# Side-chain replacements in a minibinder against Aeropyrum Cas2

A glutamine on a strand of the target is the most distinctive residue of this site, since two helices of the starting binder meet over it. The target is the CRISPR-associated endoribonuclease Cas2 from Aeropyrum, and the binder is a 78-residue miniprotein. All structures and changes in binding described here are computational predictions, not laboratory observations.

Target sequence: MVYVLIAYDISNDSKRLKAAQKLLQMGFARVQKSVYIAKGGRSLAKEAYRALQRLADSGKDKIMVMVIPGDSVRDAYGLGGSLEDGKRVVVV

Starting binder sequence: SEEEEEVLEEIEEMFEEYAEAVESGEMSPEEAADEYTTELFKFLMKNVSDPELMEKFVPEYLKDIQRMKYIIKIEKSQ

This is the structural model for those sequences.
């Protein structure tokens, strides 16, 4: 099982918003500002890259796409877990 | 590798700077996470071209973001 992570540095505000909207439409979830993740492999990675490339200004914008192992993603989000009412679990 | 260690040191310095800003009250945890993310990925895209090395740093980033947002919240809620 693998995941696709995309990070981008798009300077134009309107294009940056459109990139986020496109990735959400493709099933990506937001990690942080301009960083998105979805379950998928190289086919999804190529599709997402091409979609953002059409929005980006090749002279100054940058796009990074990676396919990463699912164990790495599970380990990262397992630390964050969901929180129970009135109590929080700290996993260190 | 020596190159890997140098990049890790830069990443740790960036993370600590934002963590201190949250502890001092200068930034909210979410604001700090966004600014750290922006600075980190600009650094990685500029300074790390080896895909295998990048594969090591990105998973660690995912852990760091969760720890910044959740550990700090737990301390403040008490």
């Amino acid at each position: 099982m693998v995941y696709v992570l995309i990070a981008y540095d798009i300077s134009n505000d309107s294009k940056r918003l459109k990139a986020a909207q496109k990735l959400l439409q493709m099933g990506f979830a937001r990690v942080q500002k301009s960083v998105y993740i979805a379950k998928g492999g190289r086919s999804l990675a190529k599709e997402a890259y091409r979609a953002l490339q059409r929005l980006a200004d090749s002279g100054k914008d940058k796009i990074m796409v990676m396919v990463i192992p699912g164990d790495s993603v599970r380990d990262a989000y397992g630390l964050g877990g969901s929180l129970e009412d009135g109590k929080r679990v700290v996993v260190v | 590798s020596e190159e890997e260690e140098e990049v890790l040191e830069e990443i740790e310095e960036m993370f600590e700077e934002y963590a201190e800003a949250v502890e001092s009250g200068e930034m909210s945890p979410e604001e700090a996470a966004d600014e750290y993310t922006t600075e980190l990925f600009k650094f990685l895209m500029k300074n790390v071209s080896d895909p295998e090395l990048m594969e090591k740093f990105v998973p660690e980033y995912l852990k760091d973001i969760q720890r910044m947002k959740y550990i700090i919240k737990i301390e403040k809620s008490q």

That glutamine is Q32, and it forms hydrogen bonds with binder D34 in helix 2 and K69 in helix 3. Nearby, target R30 makes salt bridges with binder E30 and D34. Binder F41, M45, M54 and V58 cover a hydrophobic strand surface that includes target L5, A7, V35, M64 and M66, while helix 3 continues past target S72, A76 and Y77. Replacement positions always refer to the binder, and each variant is built from and compared with the best design so far.

## 1. Positions 63 and 65

Replacing K with R at position 63 and I with L at position 65 is predicted to be harmful. Binder K63 rests against target D75, A76 and L79, whereas the arginine finds no lasting contact. The leucine lies against target Q32, as the isoleucine does. The lost contacts may contribute, but the change in shape at position 65 could also matter.

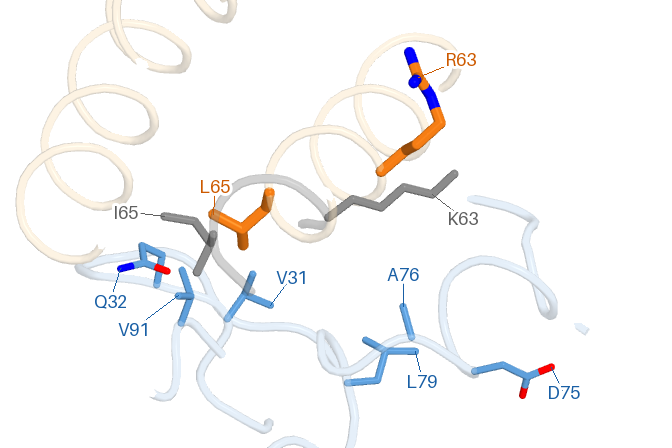
K to R at position 63 and I to L at position 65, with old side chains in gray, new ones in orange and target residues, including Q32, D75, A76 and L79, in blue. These views use one predicted model apiece and draw its polar contacts as dashes; the text counts only contacts that most of the models share.

## 2. Positions 42 and 61

K to E at position 42, together with Y to A at position 61, is predicted to be very damaging. The lysine lies against target D9, so the glutamate brings a negative charge close to another, and repulsion is a likely cost. The alanine also gives up the tyrosine's light contact with target V31, Q32 and V35. A new hydrogen bond from binder E30 to target Q32 does not compensate.

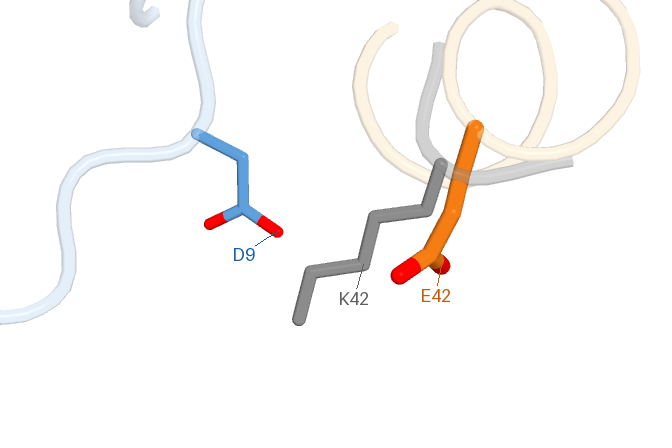
K to E at position 42, beside target D9.

## 3. Positions 30 and 41

The variant with E to K at position 30 and F to S at position 41 is predicted to be severely harmful to binding, and it has no reliable bound arrangement. A lysine cannot keep the glutamate's salt bridge with target R30. A small, polar serine cannot cover target L5, A7, V35 and M64 as the phenylalanine ring does. Either loss could be responsible.

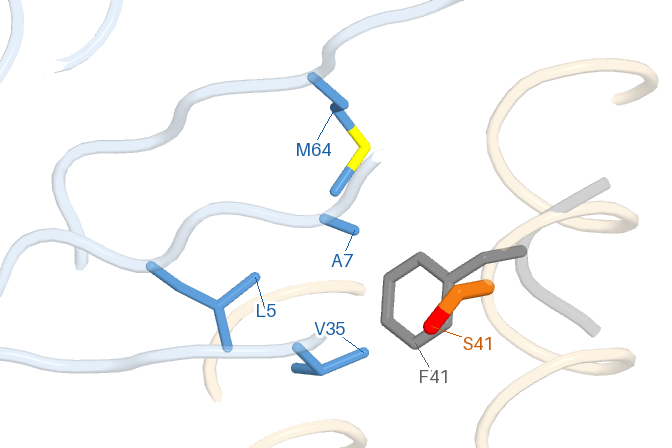
F to S at position 41, laid onto the earlier design's pose, with target L5, A7, V35 and M64.

## 4. Positions 34 and 69

Combining D to L at position 34 with K to S at position 69 is predicted to be highly damaging. The binder's placement becomes uncertain. D34 makes a salt bridge with target R30 and hydrogen bonds with Q32 and the backbone of K33, none of which a leucine side chain can supply. Serine is probably too short to keep the bond from binder K69 to Q32, so this glutamine may lose partners on both helices.

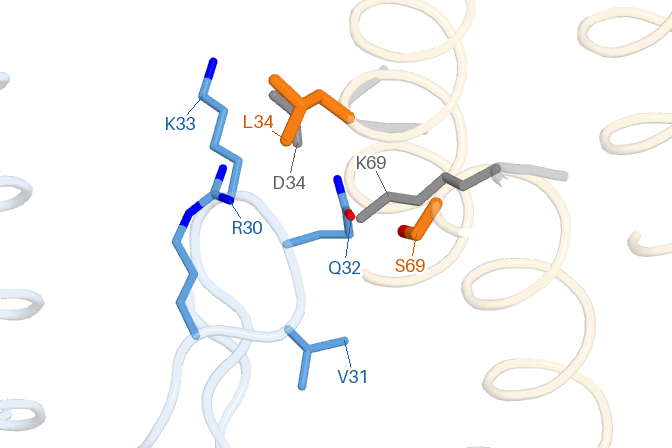
D to L at position 34 and K to S at position 69, laid onto the earlier design's pose, with target R30, V31, Q32 and K33.

## 5. Positions 41 and 61

F to I at position 41 and Y to F at position 61 are jointly predicted to be harmful. Of the phenylalanine's target partners, the isoleucine retains only A7. The binder shifts, with its F61 grazing target L5, V35 and M64 and its M45 reaching target I63. Hydrophobic character alone may not suffice at position 41, where a broad ring covers more surface, although the lost hydroxyl at position 61 could contribute.

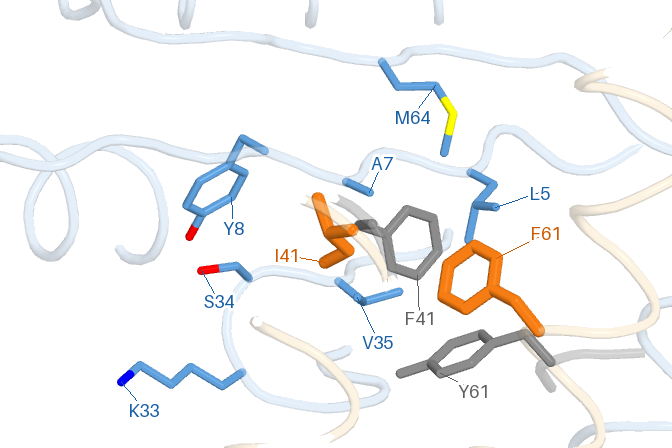
F to I at position 41 and Y to F at position 61, near target L5, A7, V35 and M64.

## 6. Positions 41 and 54

With F to E at position 41 and M to T at position 54, the predicted effect is very harmful. No dependable complex emerges. In the starting pose, the glutamate would put a charge against the hydrophobic strand surface, where shedding water is costly. The threonine is also shorter and more polar than the methionine that lies on target M64 and M66.

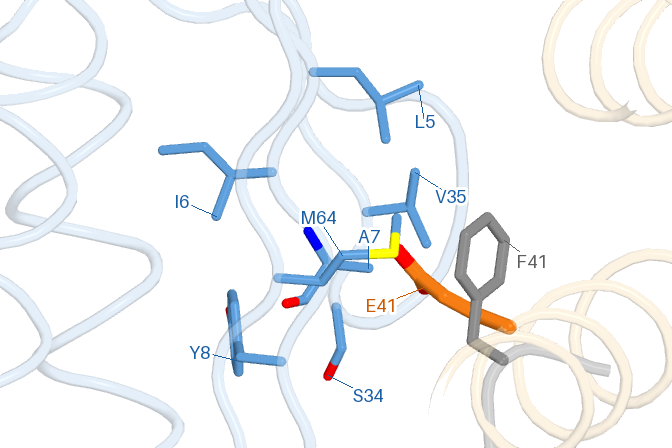
F to E at position 41, laid onto the earlier design's pose, with target residues including L5, A7, V35 and M64.

## 7. Positions 33 and 41

A to I at position 33, paired with F to A at position 41, is predicted to be severely damaging. The binder has no well-defined position on the target. Removing the ring would leave a gap over target L5, A7, V35 and M64. Binder A33 only brushes target Q32, and a branched side chain there might crowd the glutamine.

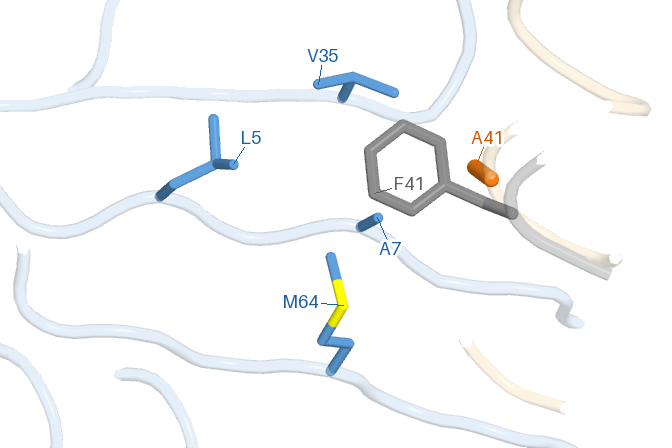
F to A at position 41, with target L5, A7, V35 and M64.

## 8. Positions 33 and 41

Replacing A with E at position 33 and F with N at position 41 is predicted to be highly harmful, and the binding geometry is unresolved. Asparagine offers a polar amide to a hydrophobic patch, while glutamate adds bulk and charge beside target Q32. The repeated losses without binder F41 suggest that its ring matters, though each involves a second replacement.

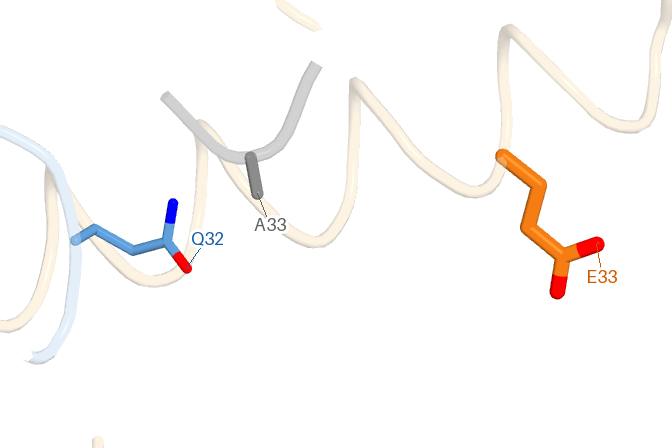
A to E at position 33, laid onto the earlier design's pose, beside target Q32.

## 9. Positions 34 and 67

D to Y at position 34 with R to I at position 67 is predicted to be very damaging. The complex cannot be modelled with confidence. Tyrosine can form hydrogen bonds, but it is much larger than aspartate and lacks the charge to pair with target R30. Binder R67 makes only glancing contact with target L79, so position 34 is the likelier cause.

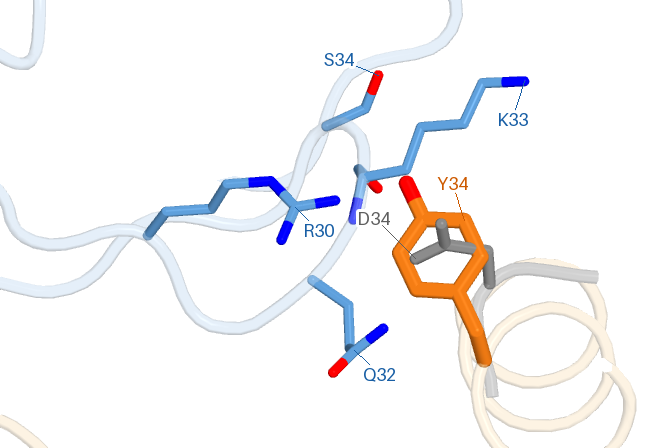
D to Y at position 34, laid onto the earlier design's pose, with target R30, Q32, K33 and S34.

## 10. Positions 34 and 62

The pairing of D to F at position 34 and L to Q at position 62 is predicted to be severely harmful. Here too the binder's placement is unreliable. Phenylalanine cannot reproduce the aspartate's polar bonds with target R30, Q32 and K33, and glutamine puts a polar group where leucine meets target A76. The losses at position 34 are consistent with a need for a compact acid, though none isolates it.

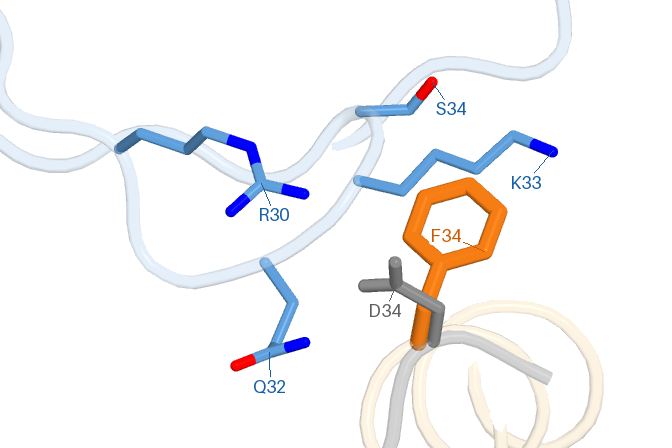
D to F at position 34, laid onto the earlier design's pose, with target R30, Q32, K33 and S34.

## 11. Positions 38 and 63

T to E at position 38 and K to R at position 63 are together predicted to be highly damaging. No trustworthy pose results. Binder T38 lightly touches target K33, so an acid might seem complementary, but a long, charged side chain may fit poorly there. The arginine could also disturb contact with target D75, A76 and L79.

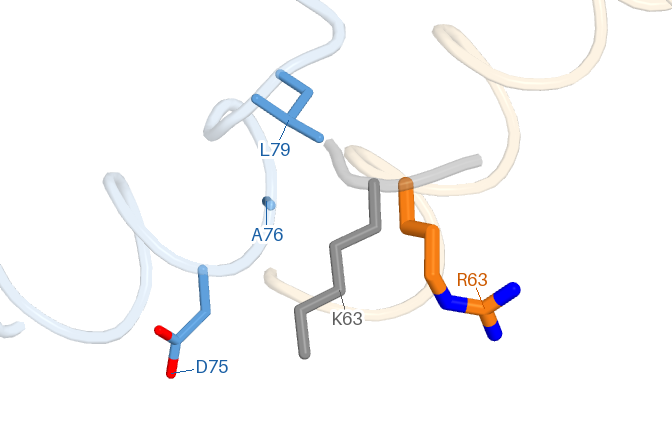
K to R at position 63, with target D75, A76 and L79.

## 12. Positions 63 and 67

Introducing K to H at position 63 and R to F at position 67 is predicted to be very harmful, leaving the bound arrangement in doubt. Both replacements exchange flexible, positive side chains for rings, near target D75, A76 and L79. Lost charge or poor fit may be involved, but the modest original contacts do not explain so large an effect.

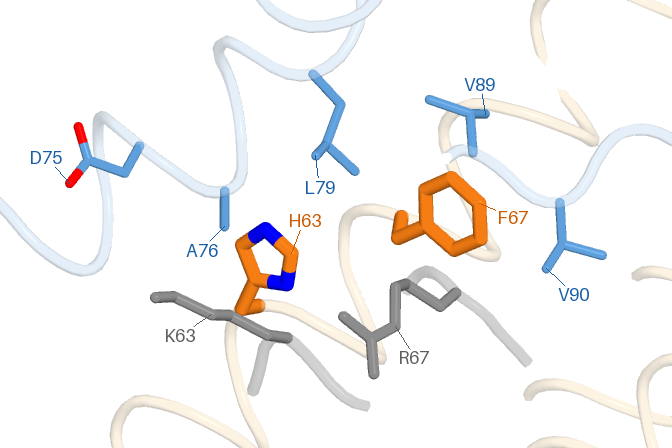
K to H at position 63 and R to F at position 67, with target D75, A76, L79, V89 and V90.

## 13. Positions 45 and 55

M to F at position 45, combined with E to Y at position 55, is predicted to be advantageous. The phenylalanine keeps the methionine's contacts with target A7, Y8, K62 and M64 and extends to D9 and I63. The tyrosine keeps target M66 and reaches I68, placing a ring instead of a charge against hydrophobic side chains.

Elsewhere, binder K42 gains a salt bridge with target D9 and binder V58 reaches target M64, while binder T37 loses target V35. Fuller coverage of the strands plausibly explains the gain, but neither ring can be credited alone. Both are carried forward in the new best design so far.

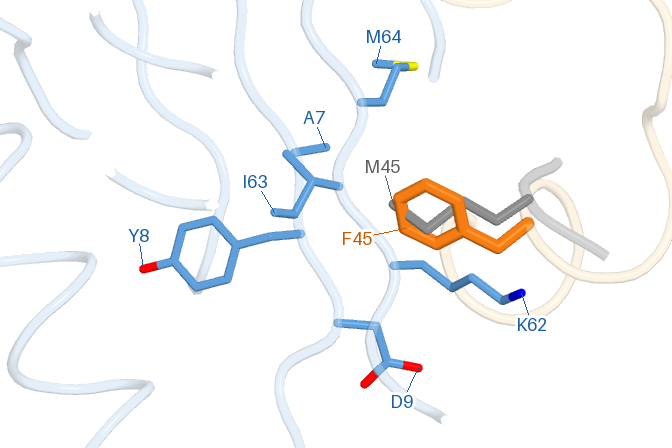
M to F at position 45, with target A7, Y8, D9, K62, I63 and M64.

## 14. Positions 51 and 66

P to E at position 51 and Q to N at position 66 are predicted to be damaging as a pair. Neither residue at position 51 holds a contact with the target. The asparagine keeps the glutamine's contact with target Y77, also touches A76 and forms a hydrogen bond to its backbone. These added contacts do not explain the loss, which might instead come from removing a proline near the start of helix 3.

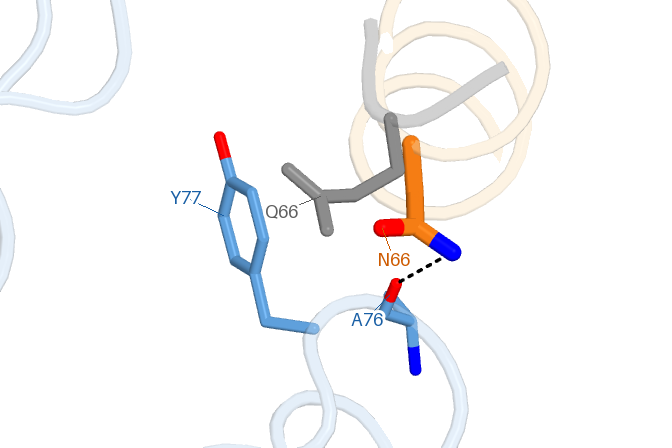
Q to N at position 66, with target A76 and Y77.

## 15. Positions 29 and 52

Replacing P with L at position 29 and E with D at position 52 is predicted to be harmful. Neither position engages the target consistently, before or after, so the contacts offer no explanation. An indirect effect is possible, since proline often suits the start of a helix and aspartate generally favors helices less than glutamate does.

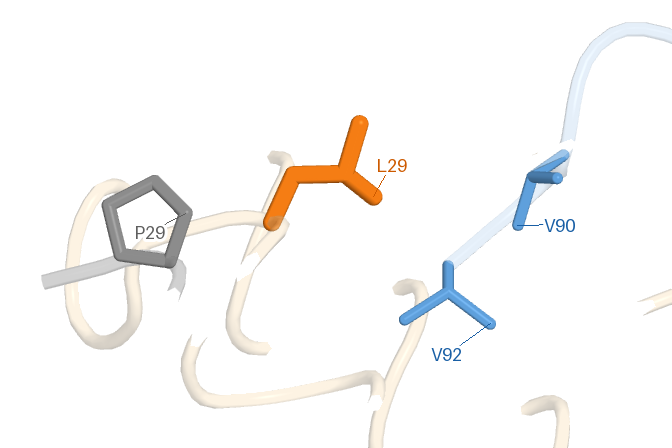
P to L at position 29, with target V90 and V92.

## 16. Positions 38 and 57

T to V at position 38, together with F to V at position 57, is predicted to be helpful. Valine resembles threonine in shape but has a methyl in place of the hydroxyl, and it settles against target K33, which the threonine only grazes. It may suit the hydrocarbon part of that lysine, a reading that also fits the loss with glutamate at position 38.

Binder T37 regains contact with target V35. Position 57 has no stable target contact in either form, but could act through the binder's own packing. Both valines are carried forward in the best design so far.

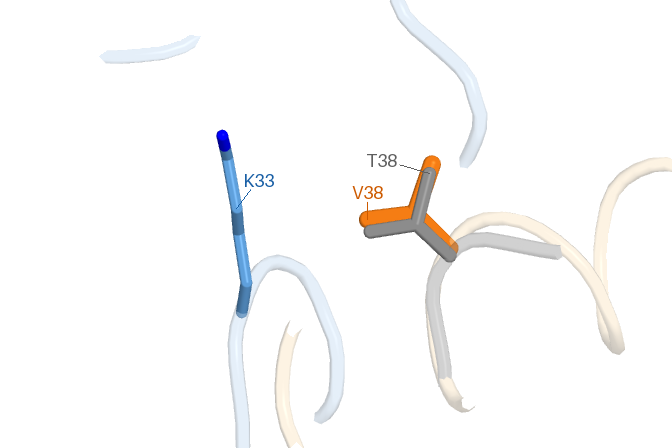
T to V at position 38, beside target K33.

## 17. Positions 54 and 63

The combination of M to L at position 54 and K to R at position 63 is predicted to be tolerated, with essentially no change. The leucine touches target M64 and M66, where the methionine now touches only M64. Arginine and lysine both rest on target A76. Arginine is thus acceptable in this setting, so the earlier losses involving it may reflect the accompanying replacements or the different background. Neither replacement is kept.

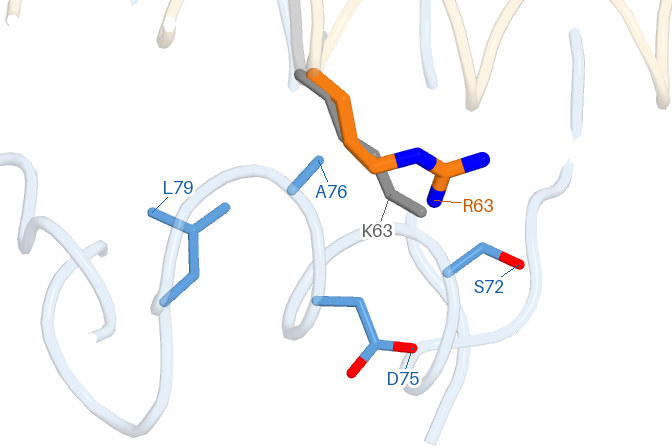
K to R at position 63, with target S72, D75, A76 and L79.

## 18. Positions 33 and 51

A to L at position 33 with P to E at position 51 is predicted to be very damaging. Like the alanine, the leucine only skims target Q32, and position 51 stays clear of the target. However, the binder shifts and its E30 loses the salt bridge with target R30. Added bulk at position 33 may displace helix 2, in keeping with the isoleucine and glutamate variants, although losing the proline may also contribute.

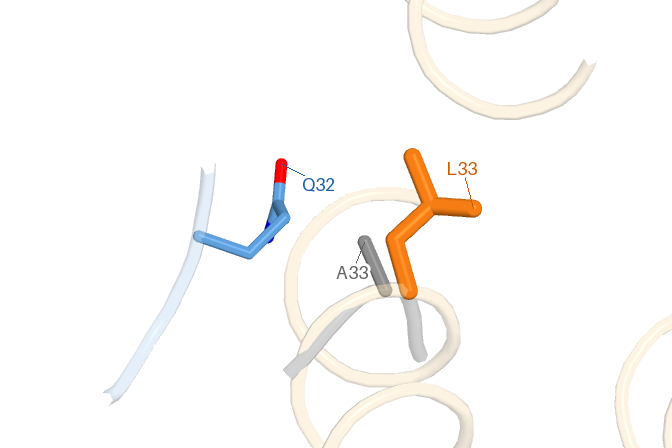
A to L at position 33, with the old binder laid onto the new pose, beside target Q32.

## The final design

The best design overall is variant 16, which carries M to F at position 45, E to Y at position 55, T to V at position 38 and F to V at position 57. It is predicted to bind far better than the starting design, and its interface is modelled with confidence.

Final binder sequence: SEEEEEVLEEIEEMFEEYAEAVESGEMSPEEAADEYTVELFKFLFKNVSDPELMYKVVPEYLKDIQRMKYIIKIEKSQ

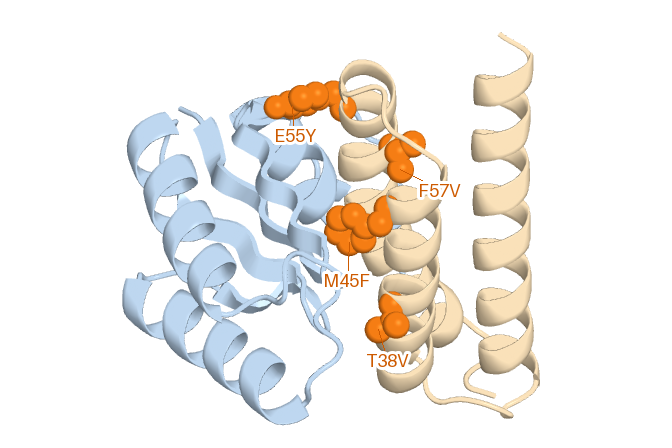
The final complex, with the target in pale blue, the binder in pale orange and side chains that differ from the start as orange spheres.

## What the target wants from a binder

The predictions favor a precise polar contact beside broad hydrophobic coverage, although paired replacements leave individual contributions uncertain. On the polar side, they favor acidic binder residues E30 and D34 against target R30, with D34 and K69 hydrogen bonding to target Q32. A small residue at binder position 33, a valine at 38 against target K33 and a lysine at 42 against target D9 complete this arrangement.

Over the strands, they favor aromatic binder side chains: F41 on target A7, V35 and M64, F45 on Y8 and K62 to M64, and Y55 on M66 and I68. Hydrophobic residues at binder positions 54, 58 and 62 extend this coverage, with methionine or leucine acceptable at 54.

The predictions disfavor smaller or polar residues at binder position 41, bulky uncharged residues at 34, added bulk at 33, and acids at 38 or 42. They also favor keeping binder P29 and P51, since variants lacking them fare worse even though neither holds a contact with the target.